Side-chain replacements in a minibinder against the ribonuclease P protein component

The target is the ribonuclease P protein component from Eubacteriales.

Target sequence: MTRTTALTENREFKRAYARGKTRAGKYLAVYCFRNRRNAGVNRYGLTVSKKVGNAVQRNRAKRLLRESLRLLEPRMKTGYDLVLVARTRILGARCQQVQSAMEEIFTEFGLIEGPRHD

Starting binder sequence: QSEEEIIKKVFSIIKELARLKATGNEDDDEKIMKLRMELMDDYLPPLIKYVAENENSEGSEEAKQAYEYYKQFFQ

A model of the two together, with the target as the first chain:
């Protein structure tokens, strides 16, 4: 069973960001680092591109990431440290658009099974 | 910021990332993170836009090479 726990701002956040493989889409980038100490869990860092300006916008961006992640988390493989970075285009997006973009990236990493096919 | 400056910066940043990665020093994680942030936020978006808008130009070829170099480094 997957649980969301926060990556701290410390060495572990920096490590995942620095050493993780990356995939980026229109609304977010994801840095994915394999951490075998995460048996049965993933750890997530949610942050916002420096280009997203004011506190309201940054909080909304983080909320969109958190909501989308919460919906996808039950389907995810565990054993990873993940940093999710909101990009500026997220401010114009609806939650479902962000969720779909996030799902696609997680599928590309092999962290969840892909979307439904014919 | 000109396309030539963007391309030069992308190559420069990736070259520095490769150097830091080769040493394997954990103390470099913050520096690497900051360089990856800079690349993702400041230089990749205009590079990708330039590549998409200028598929047939010679500048487009150098930009495409820079983008392929980035992908090789991070996959």
């Amino acid at each position: 069973m997957t649980r969301t726990t926060a990556l701290t701002e410390n060495r572990e956040f920096k490590r995942a960001y620095a050493r993780g493989k990356t995939r980026a889409g229109k609304y977010l980038a994801v840095y994915c680092f394999r951490n075998r100490r995460n048996a049965g869990v993933n750890r997530y860092g949610l942050t916002v591109s420096k280009k997203v300006g004011n506190a309201v916008q940054r909080n909304r961006a983080k909320r969109l990431l958190r909501e989308s992640l919460r919906l996808l988390e039950p389907r995810m493989k565990t054993g990873y440290d993940l940093v999710l970075v909101a990009r500026t285009r997220i401010l114009g997006a609806r939650c479902q658009q962000v969720q779909s973009a996030m799902e696609e990236i997680f599928t590309e990493f092999g962290l969840i099974e892909g979307p439904r096919h014919d | 910021q000109s396309e030539e400056e963007i391309i030069k910066k992308v190559f420069s940043i990736i070259k520095e990332l490769a150097r830091l990665k080769a040493t394997g020093n954990e103390d470099d994680d913050e520096k690497i993170m900051k360089l990856r942030m800079e690349l993702m936020d400041d230089y990749l978006p205009p590079l990708i836009k330039y590549v998409a808008e200028n598929e047939n130009s010679e500048g487009s070829e150098e930009a495409k090479q820079a983008y392929e170099y980035y992908k090789q480094f991070f996959q």

All structures and binding outcomes described here are computed, and none has been measured in an experiment.

Trial 1 makes three replacements, E26D, D41M and E53A, in the starting binder, which serves as the template. Binder D41, on helix 2, hydrogen-bonds to target S49, rests against K50 and has a backbone hydrogen bond with K51. E26 only grazes target R19, and E53 has no lasting target contact. Predicted binding is much weaker, and the variant cannot be placed reliably on the target. Loss of the aspartate beside a serine and two lysines is a plausible cause, although the replacements cannot be judged separately.

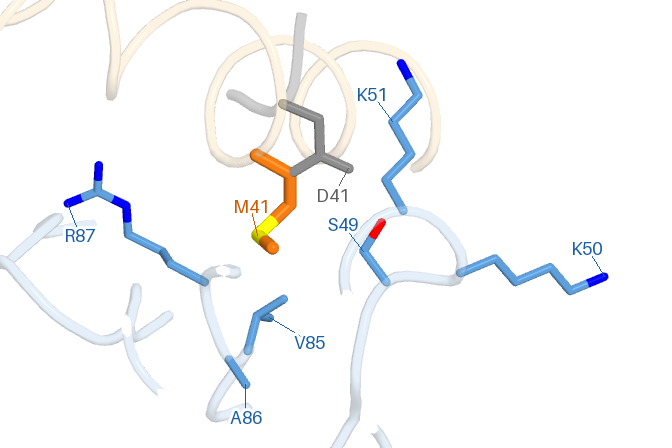
D41M is shown with the old side chain in gray, the new one in orange and target residues, including S49, K50 and K51, in blue. The close-ups each come from a single predicted structure, whose polar contacts are dashed; the discussion ignores those that don't recur across predictions.

Trial 2 tests M33L alone. The binder methionine lies against target F13, K14 and Y17 on the face of a helix. The variant ranks far worse and has no dependable bound arrangement. Since leucine is also hydrophobic, the likely problem is shape: its shorter, branched side chain may not span this surface as flexible methionine does.

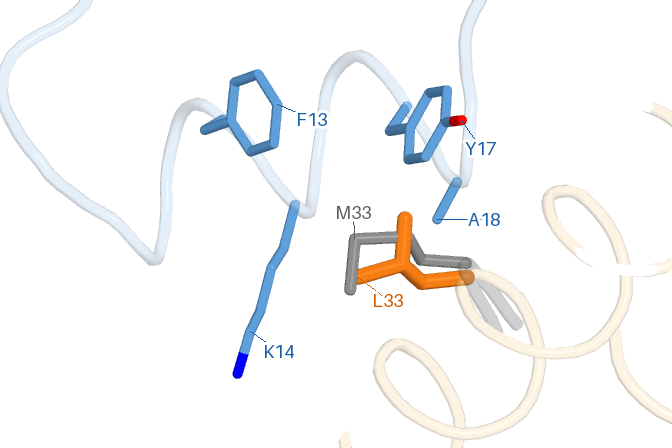
M33L is shown beside target F13, K14, Y17 and A18.

Trial 3 introduces V51I on helix 2, where the valine makes no persistent contact with the target. The predicted effect is positive, and this variant becomes the template. I51 also stays out of the interface, while binder Q75 gains contact with target R23 and binder D29 loses contact with target K14. The extra carbon may improve packing within the binder, but the contacts do not establish a reason.

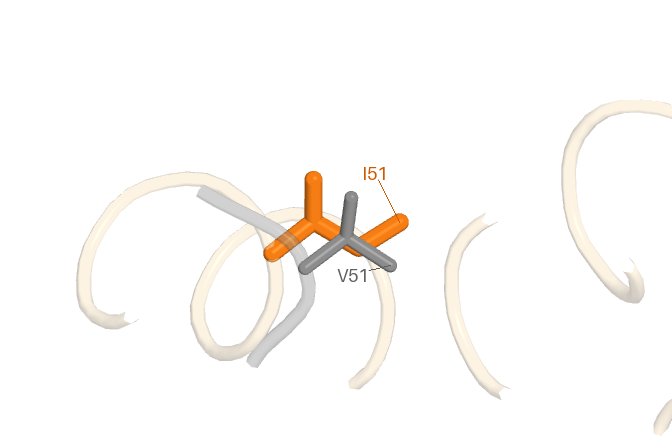
V51I is shown with no target residue near enough to draw.

Trial 4 combines D29N, D41L and F74L. Binder D29 touches target A18 and forms a salt bridge with R19, D41 engages target S49 to K51, and the backbone of F74 hydrogen-bonds to that of target T22. By the model, the variant is far less likely to bind, and its position on the target is uncertain. Removing two negative charges that face basic residues could account for this, though F74L may also contribute.

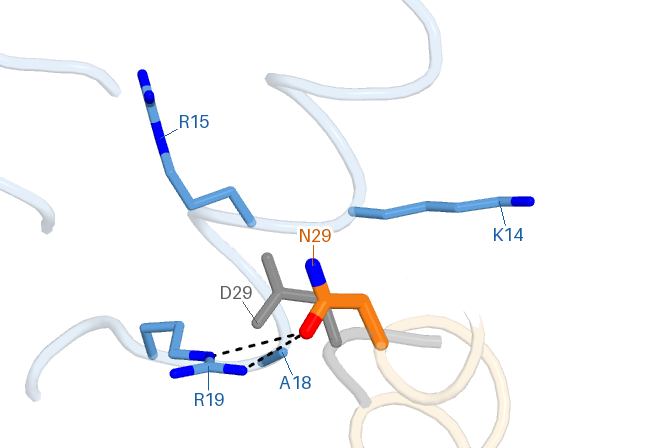
D29N is shown with target K14, R15, A18 and R19.

In trial 5, M37L replaces a binder methionine that leans on target Y17. The replacement is predicted to impair binding severely, and no trustworthy complex emerges. Methionine often fits well against aromatic rings because of its flexibility and polarizable sulfur, and leucine may reproduce that fit poorly.

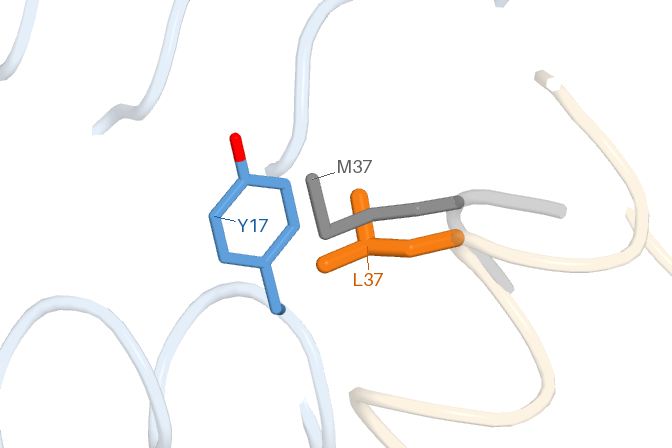
M37L is shown next to target Y17.

Trial 6 makes R36G. The binder arginine hydrogen-bonds to the backbone of target Y17, A18 and G20 and lies against A18 and Y31. This variant ranks much worse, with no well-defined binding mode. Arginine can donate hydrogen bonds to the carbonyl groups exposed at the end of a helix, so it probably anchors the binder here. Glycine removes that side chain and may also loosen the binder's own helix.

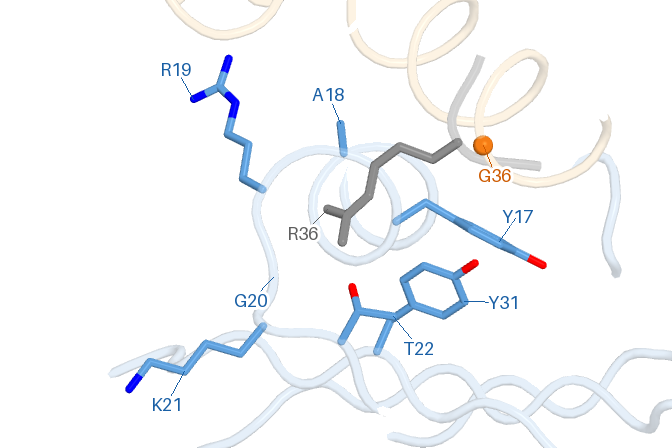
R36G is shown with target Y17 through T22 and Y31.

Trial 7 exchanges the same arginine, with its bonds to the target backbone, for tyrosine (R36Y). The predicted effect is strongly negative. Y36 contacts target Y17, T22 and Y31 but makes none of those hydrogen bonds. Binder M40 shifts from target A24 and A29 to R87, F74 trades its backbone bond with target T22 for contact with A24, and E26 settles against target R19. Aromatic packing apparently cannot substitute for the arginine's polar anchor.

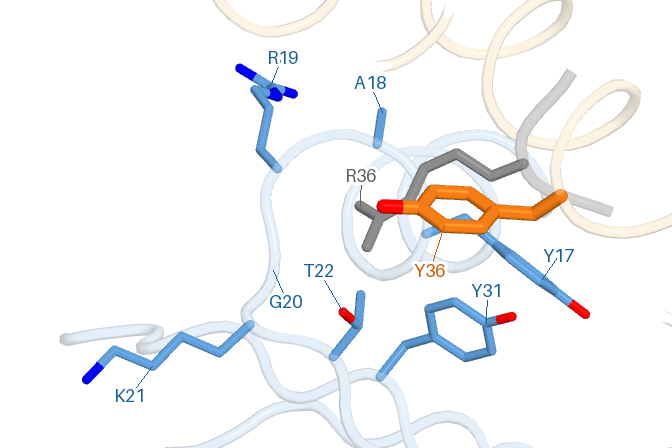
R36Y is shown among target residues including Y17, A18, G20, T22 and Y31.

Trial 8 places Q75E at the binder's C terminus, where the glutamine rests on target R23. Predicted binding is stronger, and the template now carries V51I and Q75E. The glutamate contacts target T22 instead. An added negative charge may suit a strand bearing K21 and R23, although no salt bridge from E75 appears in the model.

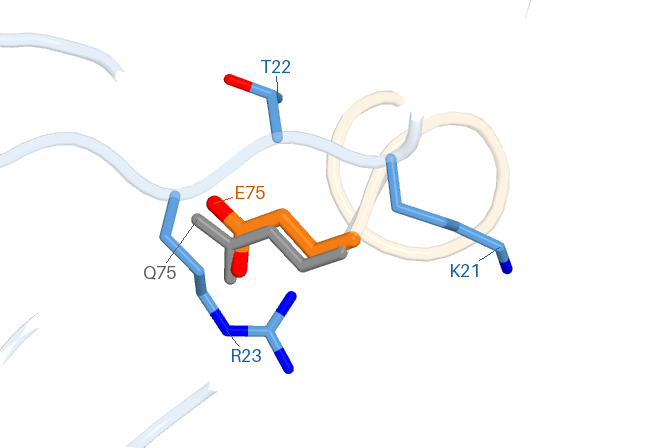
Q75E is shown alongside target K21, T22 and R23.

Trial 9 combines E26D, R36M and the reversion E75Q. In this template, binder E26 forms a salt bridge with target R11, R36 holds the target backbone at Y17, A18 and G20, and E75 touches target T22. The combination ranks far worse and yields no credible placement. Methionine cannot donate the arginine's side-chain hydrogen bonds, which fits the earlier results at position 36, but the other two replacements may share responsibility.

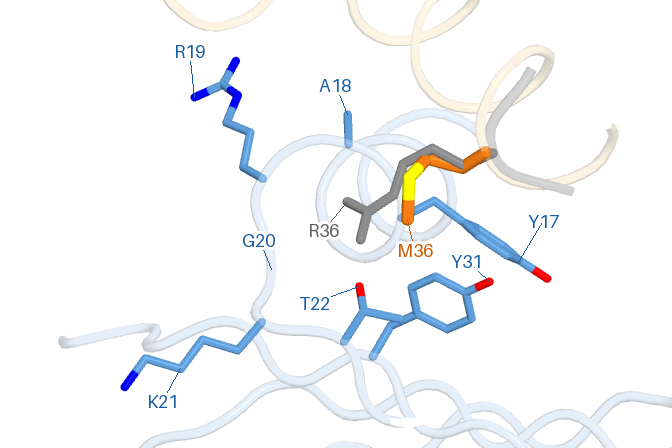
R36M is shown with target Y17 through T22 and Y31.

Trial 10 applies E26Y alone to the binder glutamate that pairs with target R11. Predicted binding is far weaker. The tyrosine merely brushes target R19, and binder E75 loses its contact with target T22. The loss of the salt bridge is the likely reason, since a neutral ring offers no countercharge to this arginine-rich edge of the site.

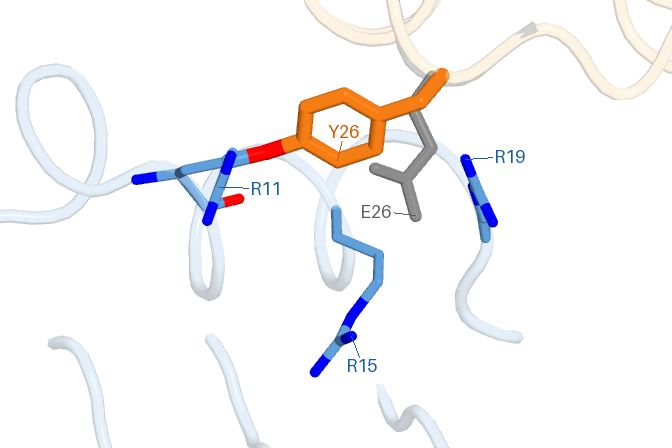
E26Y is shown near target R11, R15 and R19.

Trial 11 brings together I32M, R36E and D41F. Binder I32 sits on target A18, R36 binds the end of the target helix, and D41 binds the target's S49 to K51 loop. These replacements are predicted to impair binding greatly, and the model finds no convincing orientation. Glutamate is a poor partner for backbone carbonyls, and phenylalanine lacks the aspartate's polar group, so both anchors are probably lost. The share of each replacement is unknown.

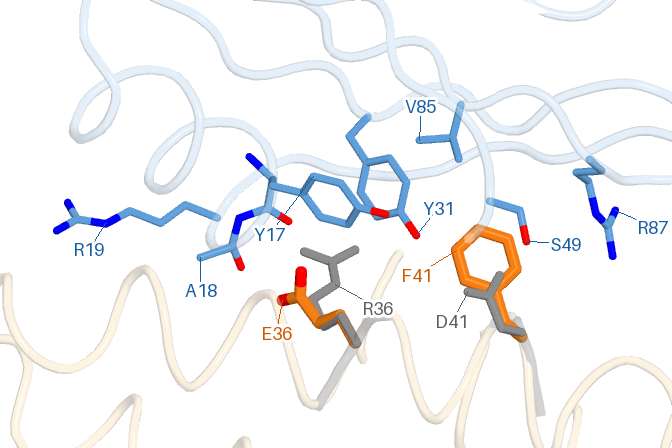
D41F and R36E are shown with the variant overlaid on the template's pose, near target residues including Y17, Y31, S49 and R87.

Trial 12 tests F74Y on helix 3, where the binder phenylalanine makes a backbone-to-backbone hydrogen bond with target T22. The ranking is essentially unchanged, and the template keeps F74. Tyrosine preserves the same bond, presumably because an added ring hydroxyl has little bearing on a main-chain interaction.

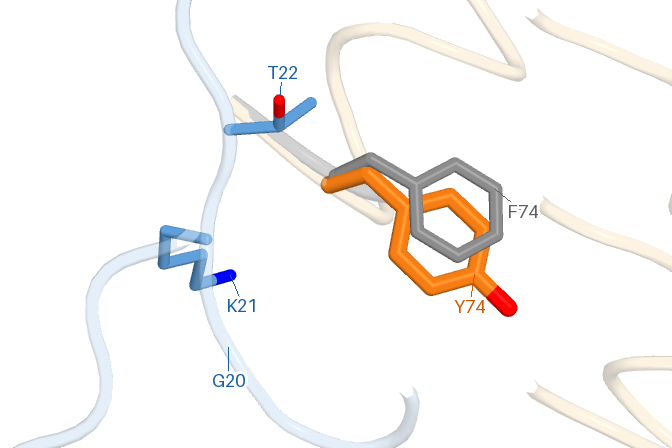
F74Y is shown beside target G20, K21 and T22.

Trial 13 makes M33Y, M37L and F74Q. The two binder methionines together cover target F13, K14 and Y17, while F74 pairs with the backbone of target T22. The model rates the variant much less likely to bind and leaves its bound position unresolved. M37L was already unfavorable alone, and a rigid tyrosine at position 33 may further disturb the same patch, but this trial isolates none of the three.

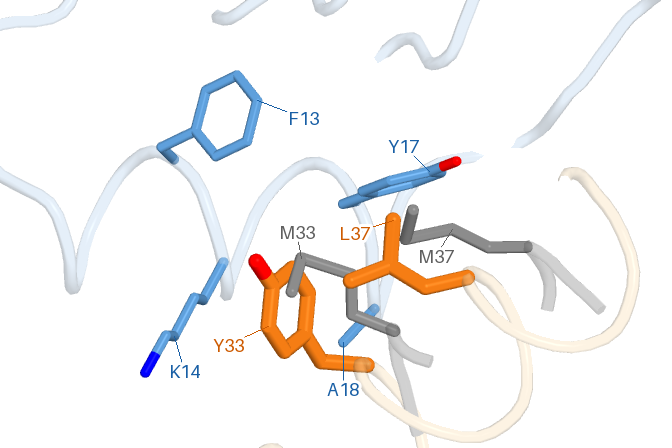
M33Y and M37L are shown with target F13, K14, Y17 and A18.

Trial 14 introduces Q1M at the N terminus, D27A on helix 2 and F73L on helix 3. None of the original residues touches the target consistently. The variant ranks better, and all three replacements join the template. M1 and A27 remain out of steady contact, L73 lightly touches target K21, and binder E26 now packs against its salt-bridge partner, target R11. Alanine may stabilize the helix in an acidic stretch of the binder, but the gain cannot be assigned to any one replacement.

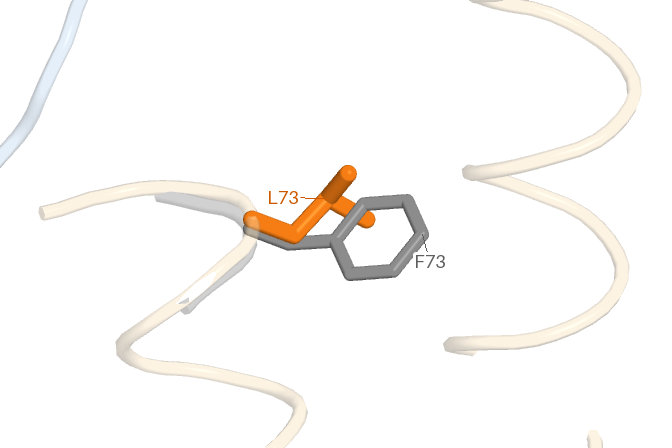
F73L is shown with no target residue within drawing range.

In trial 15, E30G replaces a binder glutamate that lies along target K14 and forms a salt bridge with it. The predicted effect is negative. Glycine retains only a faint contact with the lysine. The lost charge pair and glycine's low helix propensity are both reasonable explanations.

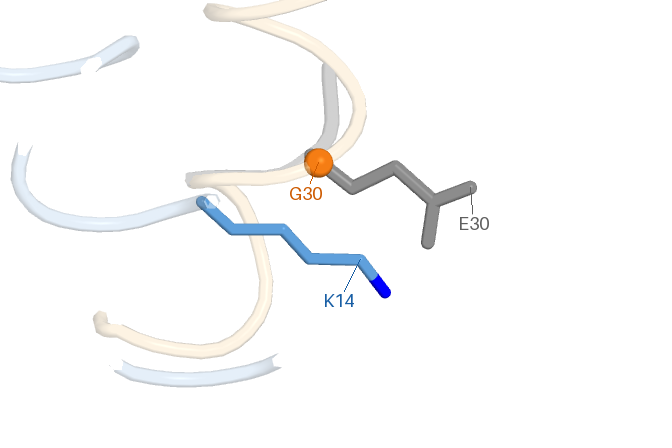
E30G is shown opposite target K14.

Trial 16 repeats M37L on the current template, where the methionine still rests on target Y17. Predicted binding is weaker, though by less than in trial 5. L37 keeps the Y17 contact, but binder M33 loses target F13, and binder R36 shifts its packing from target A18 to Y17. This suggests that leucine can reach the ring, but that its branched shape disturbs the fit of its neighbors.

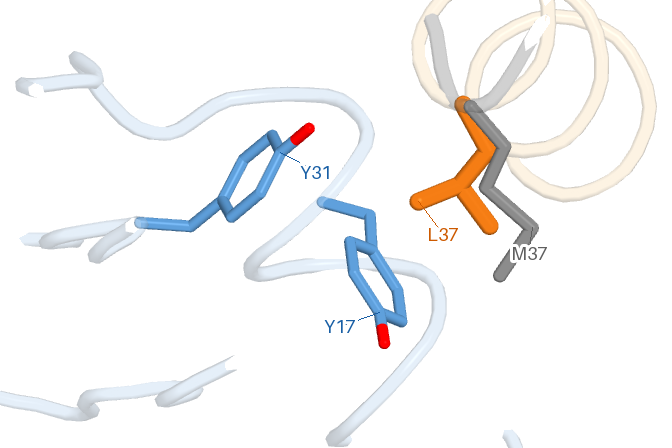
M37L is shown with target Y17 and Y31.

Trial 17 combines M40F, Q65E and E75Q. Binder M40 contacts target A24, E75 contacts target T22, and Q65 has no regular partner on the target. The variant ranks worse. F40 reaches target A24, A29 and R87, E65 stays clear of the target, and Q75 only skims target K21 to R23. Elsewhere, binder D29 and D41 gain contact with target R15 and K50, respectively, and R36 gains a hydrogen bond to target T22, while D42 loses its salt bridge with target K51. That loss and the reversal of Q75E may outweigh the added contacts, leaving the effect of M40F itself undetermined.

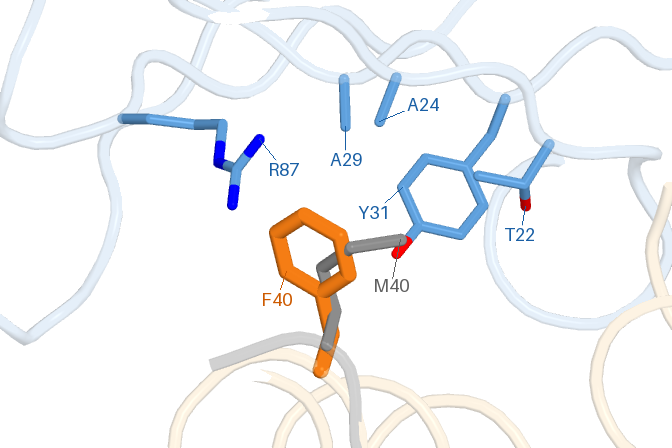
M40F is shown with target T22, A24, A29, Y31 and R87.

Trial 18 makes E62G on helix 3, at a glutamate with no sustained target contact. By the model, this variant is less likely to bind. G62 likewise has no target partner, yet binder F74 and E75 both lose their interactions with target T22, while D41 gains contact with target K50. Glycine may make helix 3 more flexible and so unsettle the C terminus that follows it.

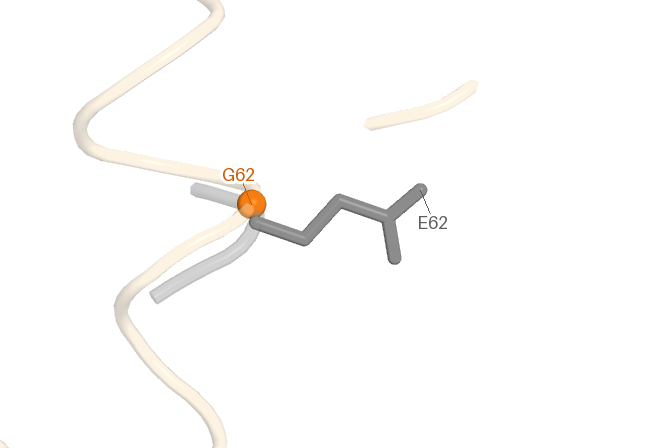
E62G is shown without target residues, as none is close enough.

Trial 19 tests I7V on helix 1, where the isoleucine has no stable contact with the target. Predicted binding stays about level, and the template retains I7. Valine is also outside the interface, and the binder seems to tolerate the loss of one carbon here.

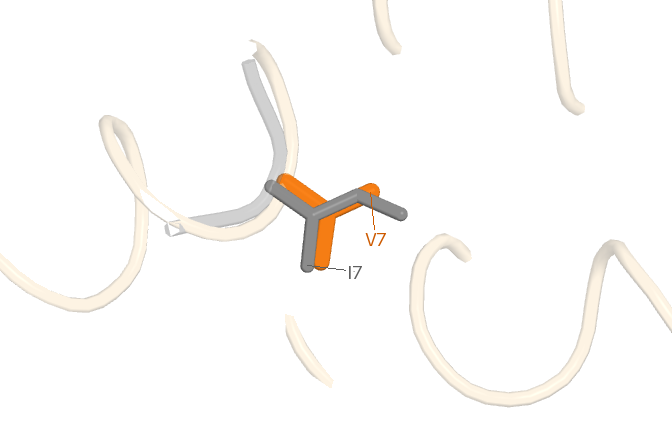
I7V is shown with no target residue close enough to include.

The best design is the template produced in trial 14, which carries Q1M, D27A, V51I, F73L and Q75E. It ranks far better than the starting binder, and its interface is predicted with confidence.

Final binder sequence: MSEEEIIKKVFSIIKELARLKATGNEADDEKIMKLRMELMDDYLPPLIKYIAENENSEGSEEAKQAYEYYKQLFE

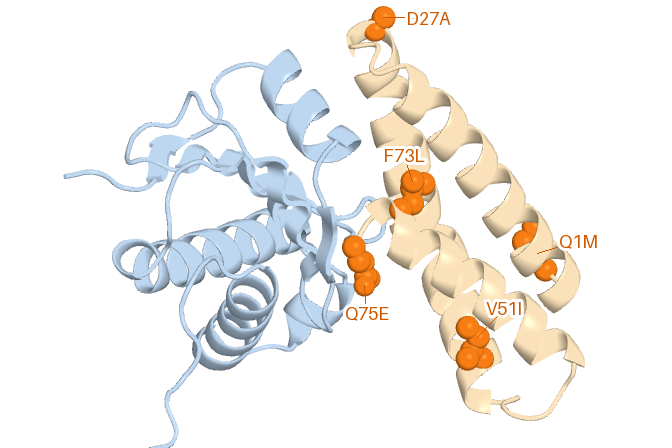
The whole final complex is shown with the target in pale blue, the binder in pale orange and the side chains that differ from the start as orange spheres.

The predictions favor a binder helix that presents a small hydrophobic center and an arginine anchor, flanked by acidic residues. At the center, M33 and M37 cover target F13, K14 and Y17, and flexible methionine is preferred to leucine at both positions. I32 and M40 add nonpolar contact with target A18 and A24, although neither is tested alone. Position 36 favors arginine, which hydrogen-bonds to the target backbone at Y17, A18 and G20.

Around this center, the modeled interface matches the target's positive charges with carboxylates. Binder E26 pairs with target R11, D29 with R19, E30 with K14 and D42 with K50 and K51, while D41 hydrogen-bonds to target S49 and K51. Single replacements support the glutamates at positions 26 and 30, whereas the case for the aspartates rests on contacts and, for D29 and D41, on combined replacements. Against target T22, binder position 74 accepts phenylalanine or tyrosine, and position 75 favors glutamate over glutamine.

The predictions argue against replacing R36, branching the central methionines, neutralizing the acids that face the target, or putting glycine into the binder's helices, even away from the interface. The predicted gains come from keeping the contact residues of helix 2 intact while adjusting the C terminus and positions outside the main interface.